# Editing a nanobody against a bacterial DUF4160 protein

Target, a bacterial DUF4160 domain-containing protein: MGKVESFNLDGLDLFFNSHDHWPPHFHVRKPGQWEIRVFFLLCNQENGLNFQVKWPANAKISSKEKKQILDHVLANRSTLLIEWEAKVCTWEN

Starting nanobody: QLQLVESGGGLVQAGGSMRLSCAASRNTADYVVGWHRQAPGKQRELVAKIFNDLTRYADSVKGRFTISRDNTKNTVYLQMNSLKVEDTAVYYCAAEDPNTDDEYWGQGTQVTVSS

Backbone model:
């Protein structure tokens, strides 16, 4: 498990798992509340944050949180991809 | 729960083209869908995969194969151009749920490339 170094958000844990698979994504965890996978190559201003909830099934991520994550993703997309490729990427899985 | 059915395989001359189809029993928009192949005596290998607008290809097929999807038909395609004898294999469609890591596999379709 490797910390995302491209940016920080107070109160949220940002990380890669070494066993993560394509497509490129990172995890955002609000401790004790929820965890999501953010597919940062698919995020944009028109459609917003592209993510899937890991847990819990009925997680409630606030509009403020989604906006914060989105803004930082859009500002750091290329560095996120470099980190993902260095820390996660294997062709075979 | 999720069923995948491949079609479109057969016999083709080297240098030819073929399109494989993978029809899903329900929407796969949130899945990573891919094509794998297994030649006789070899391990199964990933050929191409698609998630939303993102695609990835094995080096051996880049520039020759194209994966695409039609979400209105719940179908993923593999367009194979400039086919070579070494492309001969059983081709499998697979879908993976990135949240649960559950995998679903089709039955496979034979592609045979003759010289």
């Amino acid at each position: 498990m490797g910390k995302v170094e491209s940016f920080n958000l107070d109160g949220l844990d940002l990380f890669f798992n070494s066993h993560d698979h394509w497509p490129p994504h990172f995890h955002v965890r609000k401790p004790g509340q929820w965890e999501i996978r953010v597919f940062f190559l698919l995020c944009n201003q028109e459609n917003g944050l592209n993510f899937q909830v890991k847990w819990p099934a009925n997680a409630k991520i606030s509009s403020k949180e989604k906006k914060q994550i989105l803004d930082h993703v859009l500002a750091n997309r290329s560095t996120l991809l470099i980190e993902w490729e260095a820390k996660v990427c294997t062709w075979e899985n | 729960q999720l069923q995948l059915v491949e079609s479109g395989g057969g016999l083709v001359q080297a240098g030819g083209s073929m399109r494989l189809s993978c029809a899903a029993s329900r929407n796969t928009a949130d899945y990573v869908v891919g094509w794998h192949r297994q030649a006789p005596g070899k391990q199964r290998e990933l050929v191409a995969k698609i998630f939303n607008d993102l695609t990835r290809y094995a080096d051996s097929v880049k520039g020759r194969f194209t994966i695409s999807r039609d979400n209105t038909k719940n179908t993923v395609y593999l367009q194979m151009n400039s086919l070579k004898v070494e492309d001969t294999a059983v081709y499998y469609c697979a879908a993976e749920d990135p949240n649960t890591d559950d995998e679903y596999w089709g039955q496979g379709t034979q592609v045979t490339v003759s010289s």

The target site combines loop residues (W22, P23, P24, F39, T90), helical residues (L41, L42) and a strand (N50, F51, Q52). Initially, the binder's CDR2 gathers around target W22 and L42, while its CDR3 hydrogen-bonds to target H21 and R37.

Edits always concern the binder, and numbering is sequential along each chain. All structures and outcomes are model predictions, so experiments might show something different.

## 1. R56L

Q: If R56L goes into the binder, is the complex more or less stable?

A: More stable, by prediction. Arginine and leucine at this CDR2 position both rest against target W22 and W91, so the contacts do not explain the gain. This candidate becomes the working design.

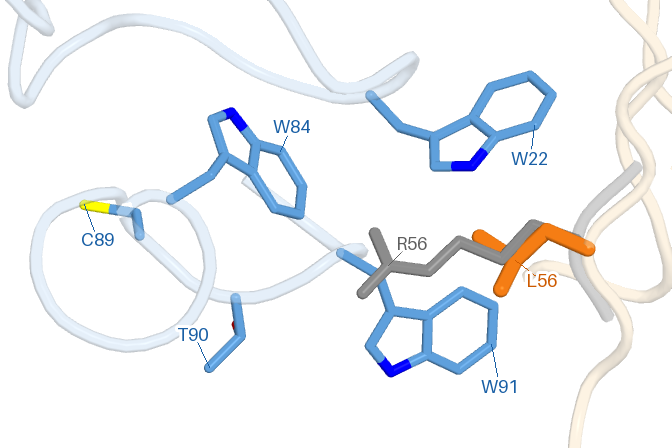
R56L near target W22, T90 and W91, with the old side chain gray, the new one orange and target residues blue. Throughout, dashed lines are the polar contacts of just the one model drawn; the discussion ignores those that don't recur across predictions.

## 2. D30N

Q: Does the D30N candidate bind better or worse than the working design?

A: Neither; predicted binding is about the same. This CDR1 residue only grazes target Q52, with or without its charge. The edit is not kept.

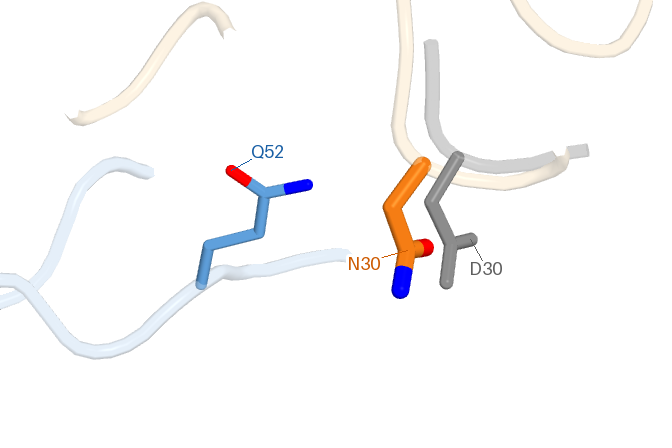
D30N beside target Q52.

## 3. F51V and N99V

Q: After F51V and N99V, how well does the nanobody bind?

A: It is predicted to bind far less well. In the working design, binder F51 (CDR2) lies against target W22, P23, F39 and L42, and binder N99 (CDR3) hydrogen-bonds to target R37 and Q52. The candidate cannot be placed reliably, and the two effects cannot be separated. Both edits are dropped.

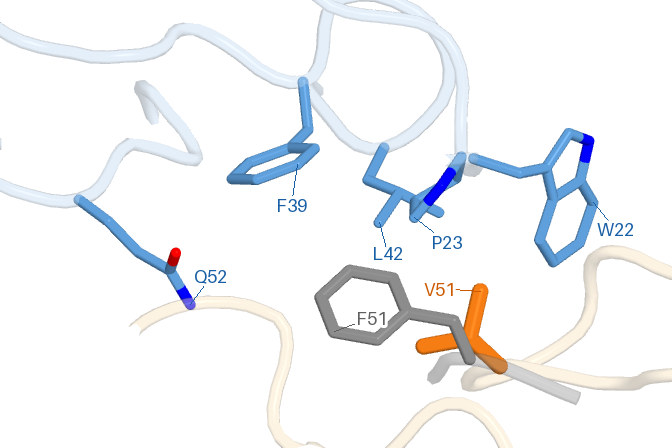
The F51V edit with target W22, P23, F39 and L42.

## 4. F51V

Q: Say we make F51V alone. Gain, loss or no real change?

A: A large predicted loss, again without a trustworthy pose. With its neighbors as they stand, binder position 51 seems to depend on the ring's reach across the nonpolar patch around target P23. The working design stays.

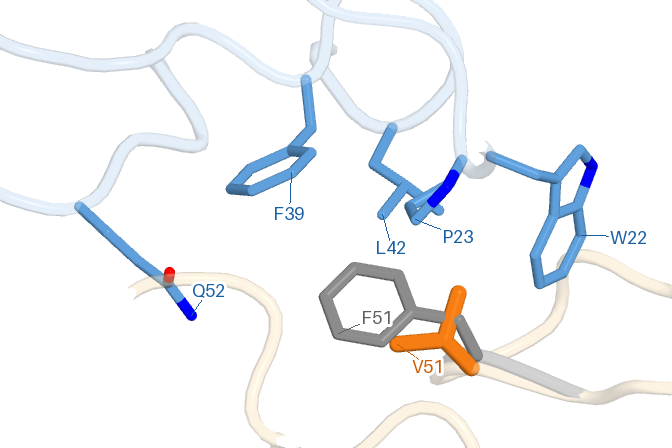
F51V laid onto the earlier design's pose, near target W22, P23, F39 and L42.

## 5. F51V and N52A

Q: If F51V and N52A go in together, is the complex more or less stable?

A: More stable, as modelled, and the binder shifts. Its V51 contacts target W22, P23 and L42, though not F39. Next door in CDR2, N52 lay against target L42, whereas A52 just brushes target L41.

Binder L54 now reaches target P24, binder P98 meets target P23, and binder N99 hydrogen-bonds to target N50. In exchange, binder L46 and L56 leave target W91, and L54 leaves target L42.

Only N52A separates this candidate from the previous one, so the smaller neighbor may permit a pose in which valine fits. Both edits carry forward.

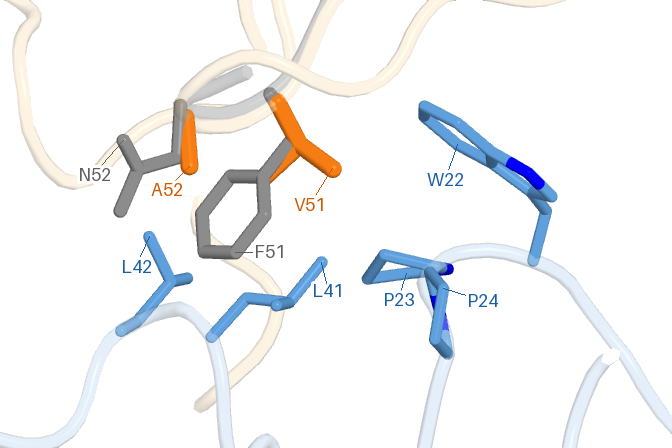
F51V and N52A near target W22, P23, L41 and L42, with the old binder laid onto the new pose.

## 6. D30N and N99V

Q: Would a candidate with D30N and N99V bind better or worse?

A: Better; predicted binding improves. Binder position 30 still only skims target L42 and N47. Binder V99 gives up asparagine's hydrogen bonds to target N50 and the target F51 backbone, settles against target F39 and F51, and keeps its own backbone bond to target Q52.

A nonpolar side chain plausibly suits these aromatic surroundings, though neither edit is isolated in this pose. Both join the working design.

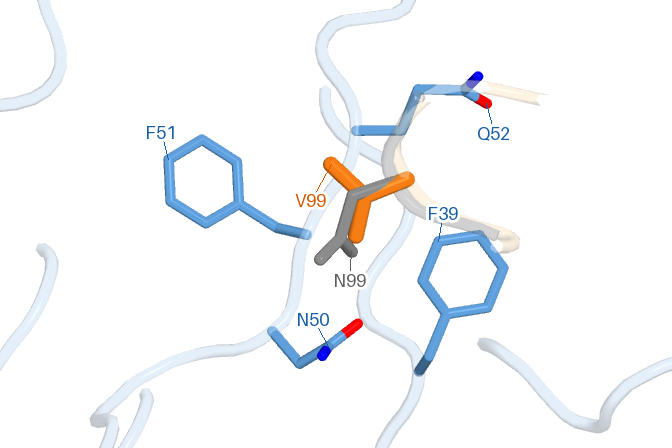
N99V among target F39, N50, F51 and Q52.

## 7. D101I

Q: How well does the nanobody bind after D101I?

A: Far less well, by prediction. Binder D101 in CDR3 hydrogen-bonds to target Q52, which an isoleucine side chain cannot do. No dependable pose emerges, so that bond is at most a possible part of the explanation. D101 stays.

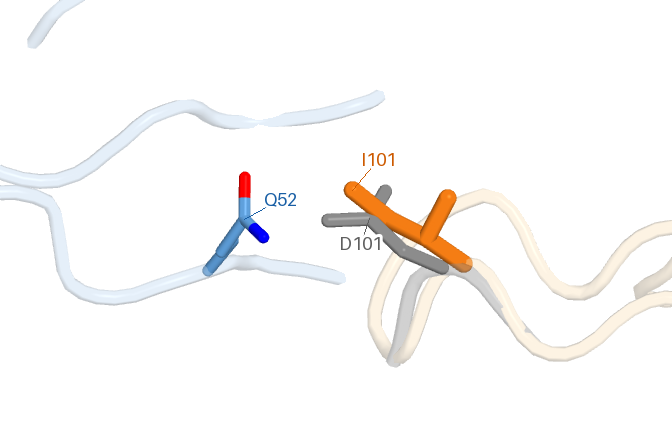
D101I beside target Q52.

## 8. P98T

Q: Say we engineer in P98T. Gain, loss or no real change?

A: A predicted loss. Threonine keeps this CDR3 proline's contacts with target P23, F39 and L42 and adds hydrogen bonds to target N50 and Q52. However, binder V99 loses its packing against target F39 and F51 and its backbone bond to target Q52. Proline's rigidity may hold the loop in a shape that serves its neighbor. P98 stays.

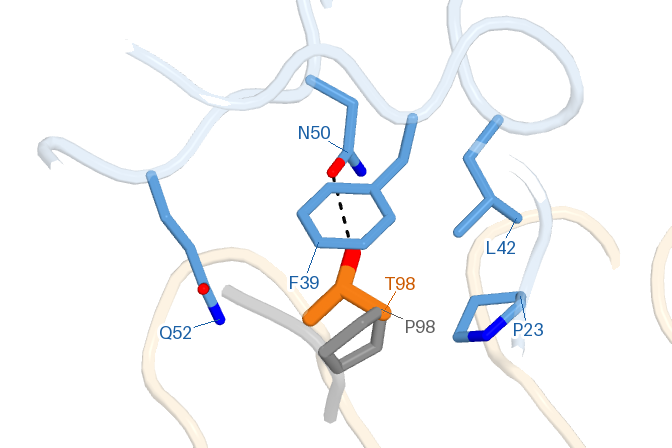
P98T with target P23, F39, L42, N50 and Q52.

## 9. V32N and A52V

Q: With V32N and A52V, is the complex more or less stable?

A: Far less stable, as computed, with no reliable placement. Binder V32 in CDR1 sits against target W22 and P23, where a polar amide may be unwelcome. Binder A52 lightly touches target L41, and a branched replacement could crowd the interface. Either edit could be responsible, and neither is kept.

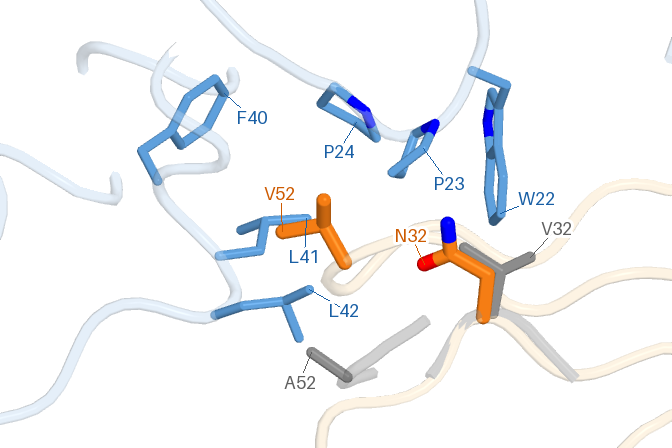
V32N and A52V laid onto the earlier design's pose, near target W22, P23 and L41.

## 10. V99N and D101H

Q: Suppose we order the candidate with V99N and D101H. Should it bind better or worse?

A: Much worse, by prediction. Binder N99 trades packing against target F39 and F51 for a hydrogen bond to target N50, keeping its backbone bond to target Q52. Binder H101 still hydrogen-bonds to target Q52 but lacks aspartate's negative charge. The cost could come from either position, and the working design stands.

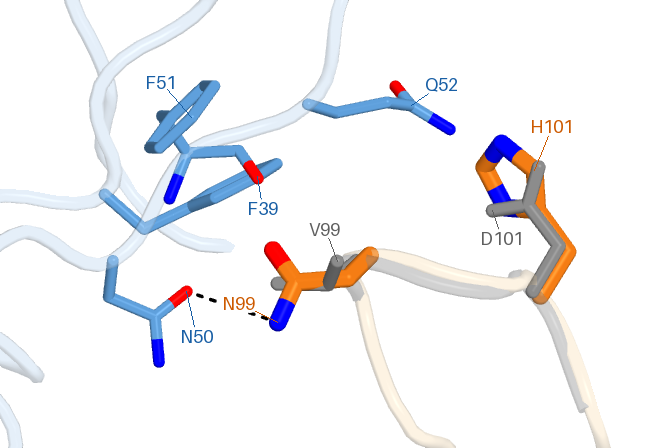
V99N and D101H with target F39, N50, F51 and Q52.

## 11. V99I

Q: After V99I, how well does the nanobody bind?

A: It is expected to bind about as well as before. Isoleucine keeps the backbone bond to target Q52 but leans on target N50 instead of F39 and F51, while binder P98 loses touch with target L42. A nonpolar residue here apparently has some freedom in its partners. V99 stays.

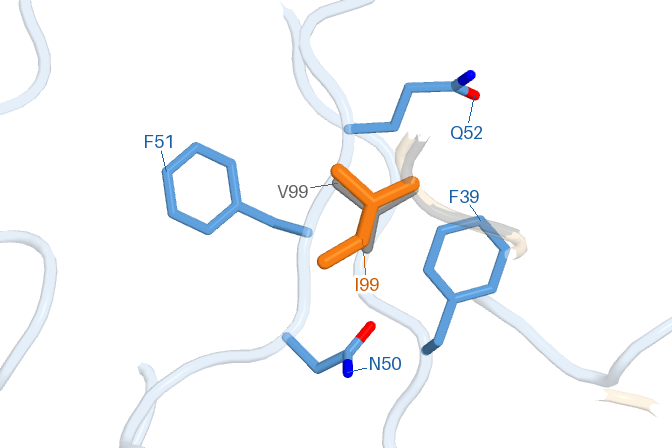
V99I among target F39, N50, F51 and Q52.

## 12. D101L

Q: Say we introduce D101L. Gain, loss or no real change?

A: A large computed loss. The hydrogen bond to target Q52 gives way to a glancing contact, and the binder moves. Together with D101I, this suggests that a nonpolar side chain cannot replace the small, charged aspartate. The edit is dropped.

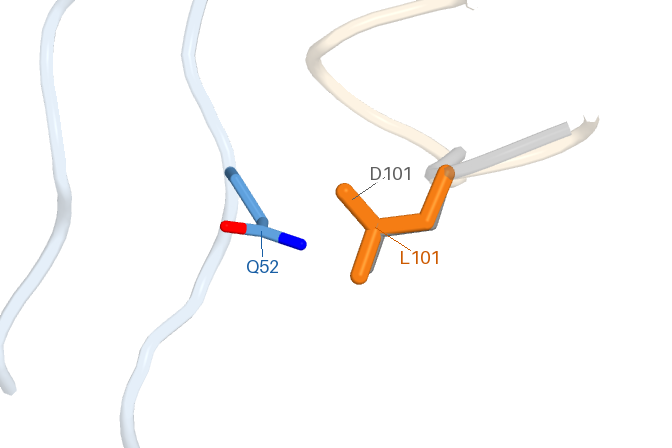
D101L beside target Q52.

## 13. L56R

Q: If L56R goes into the binder, is the complex more or less stable?

A: More stable, by prediction. Arginine keeps leucine's contact with target W22 and adds a hydrogen bond to target T90. This reverses candidate 1, but the pose has since shifted, which may be what lets arginine's polar tip find this partner. R56 enters the working design.

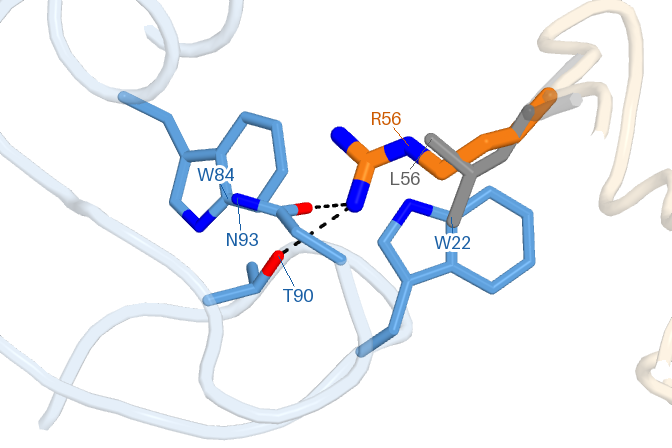
L56R near target W22, W84, T90 and N93.

## 14. V51F and V99N

Q: Does a candidate with V51F and V99N bind better or worse?

A: Worse; predicted binding drops sharply. Binder F51 adds target P24, F39 and L41 to valine's contacts, and binder N30 settles against target L42. Meanwhile, binder position 99 loses its packing against target F39 and F51, and binder D101 loses its bond to target Q52.

The wider CDR2 contact seems not to offset the CDR3 losses, though neither edit is isolated. Neither carries forward.

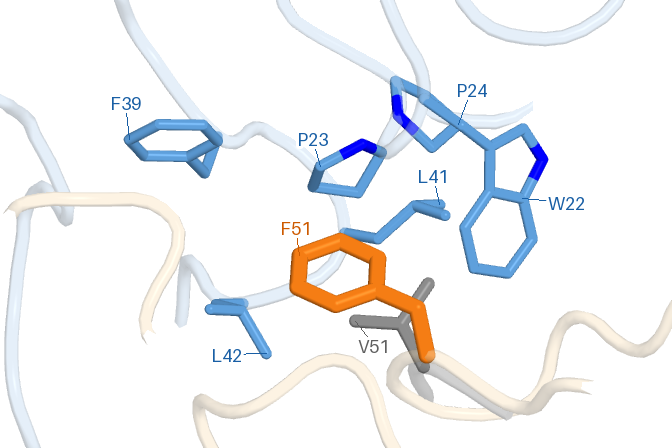
V51F with target W22, P23, P24, F39, L41 and L42.

## 15. I50M

Q: How well does the nanobody bind after I50M?

A: About as well as before, as modelled. Either side chain at this CDR2 position makes only marginal contact with target W22, which probably explains the indifference. Binder I50 stays.

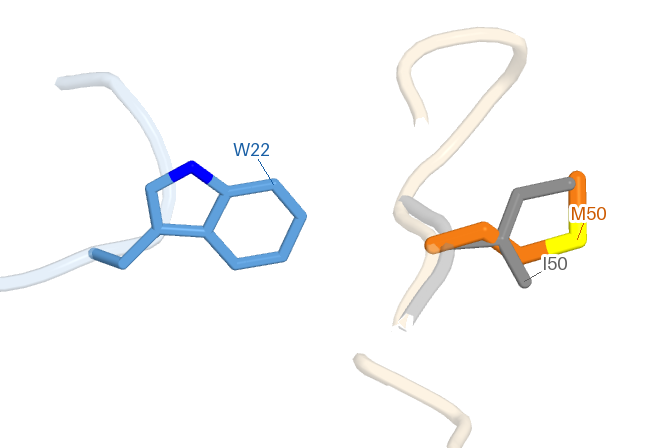
I50M beside target W22.

## 16. R56H and P98R

Q: Say we engineer in R56H and P98R. Gain, loss or no real change?

A: A large predicted loss. Binder H56 still touches target W22 but makes no bond to target T90. Binder R98 keeps target P23 and F39, loses L42, and bonds through its backbone to target R37.

The pose shifts, bringing binder A52 onto target L42 and binder E96 and D101 to target H21. Binder V32, V51 and L54 lose target P23, L42 and P24, respectively. That disrupted packing may explain the result, but it cannot be assigned to one edit. Both are dropped.

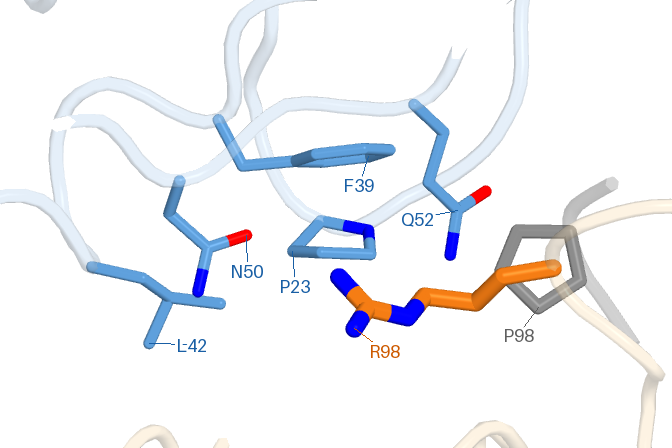
P98R near target P23, F39 and L42, with the old binder laid onto the new pose.

## What this target wants from a binder

The best design overall is candidate 13: QLQLVESGGGLVQAGGSMRLSCAASRNTANYVVGWHRQAPGKQRELVAKIVADLTRYADSVKGRFTISRDNTKNTVYLQMNSLKVEDTAVYYCAAEDPVTDDEYWGQGTQVTVSS

It differs from the start by D30N, F51V, N52A and N99V. It is predicted to bind far better, and its interface is modelled with confidence.

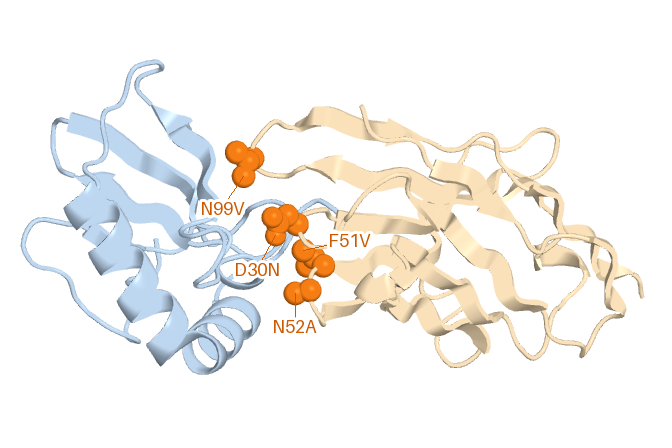
The final complex, with the target pale blue, the binder pale orange and side chains that differ from the start as orange spheres.

The predictions favor a largely nonpolar cover over target W22, P23, P24, L41 and L42, supplied by binder V32, V51, A52 and L54, with binder K49 and R56 also lying against the tryptophan. Valine at binder position 51 is favored alongside A52 but not N52. In the resulting pose, arginine is preferred to leucine at position 56, where it reaches target T90.

In CDR3, they favor proline at 98 against target P23, F39 and L42, valine or isoleucine at 99 with a backbone bond to target Q52, and aspartate at 101 bonding to that same glutamine. Binder positions 30 and 50 tolerate the conservative edits tried.

The predictions argue against nonpolar residues at 101 and threonine at 98. Less certainly, since these edits come only in pairs, they disfavor asparagine at 32 or 99, valine at 52, histidine at 56 or 101, and arginine at 98. They also discourage adding contacts at one position when the price is CDR3's hold on the target strand.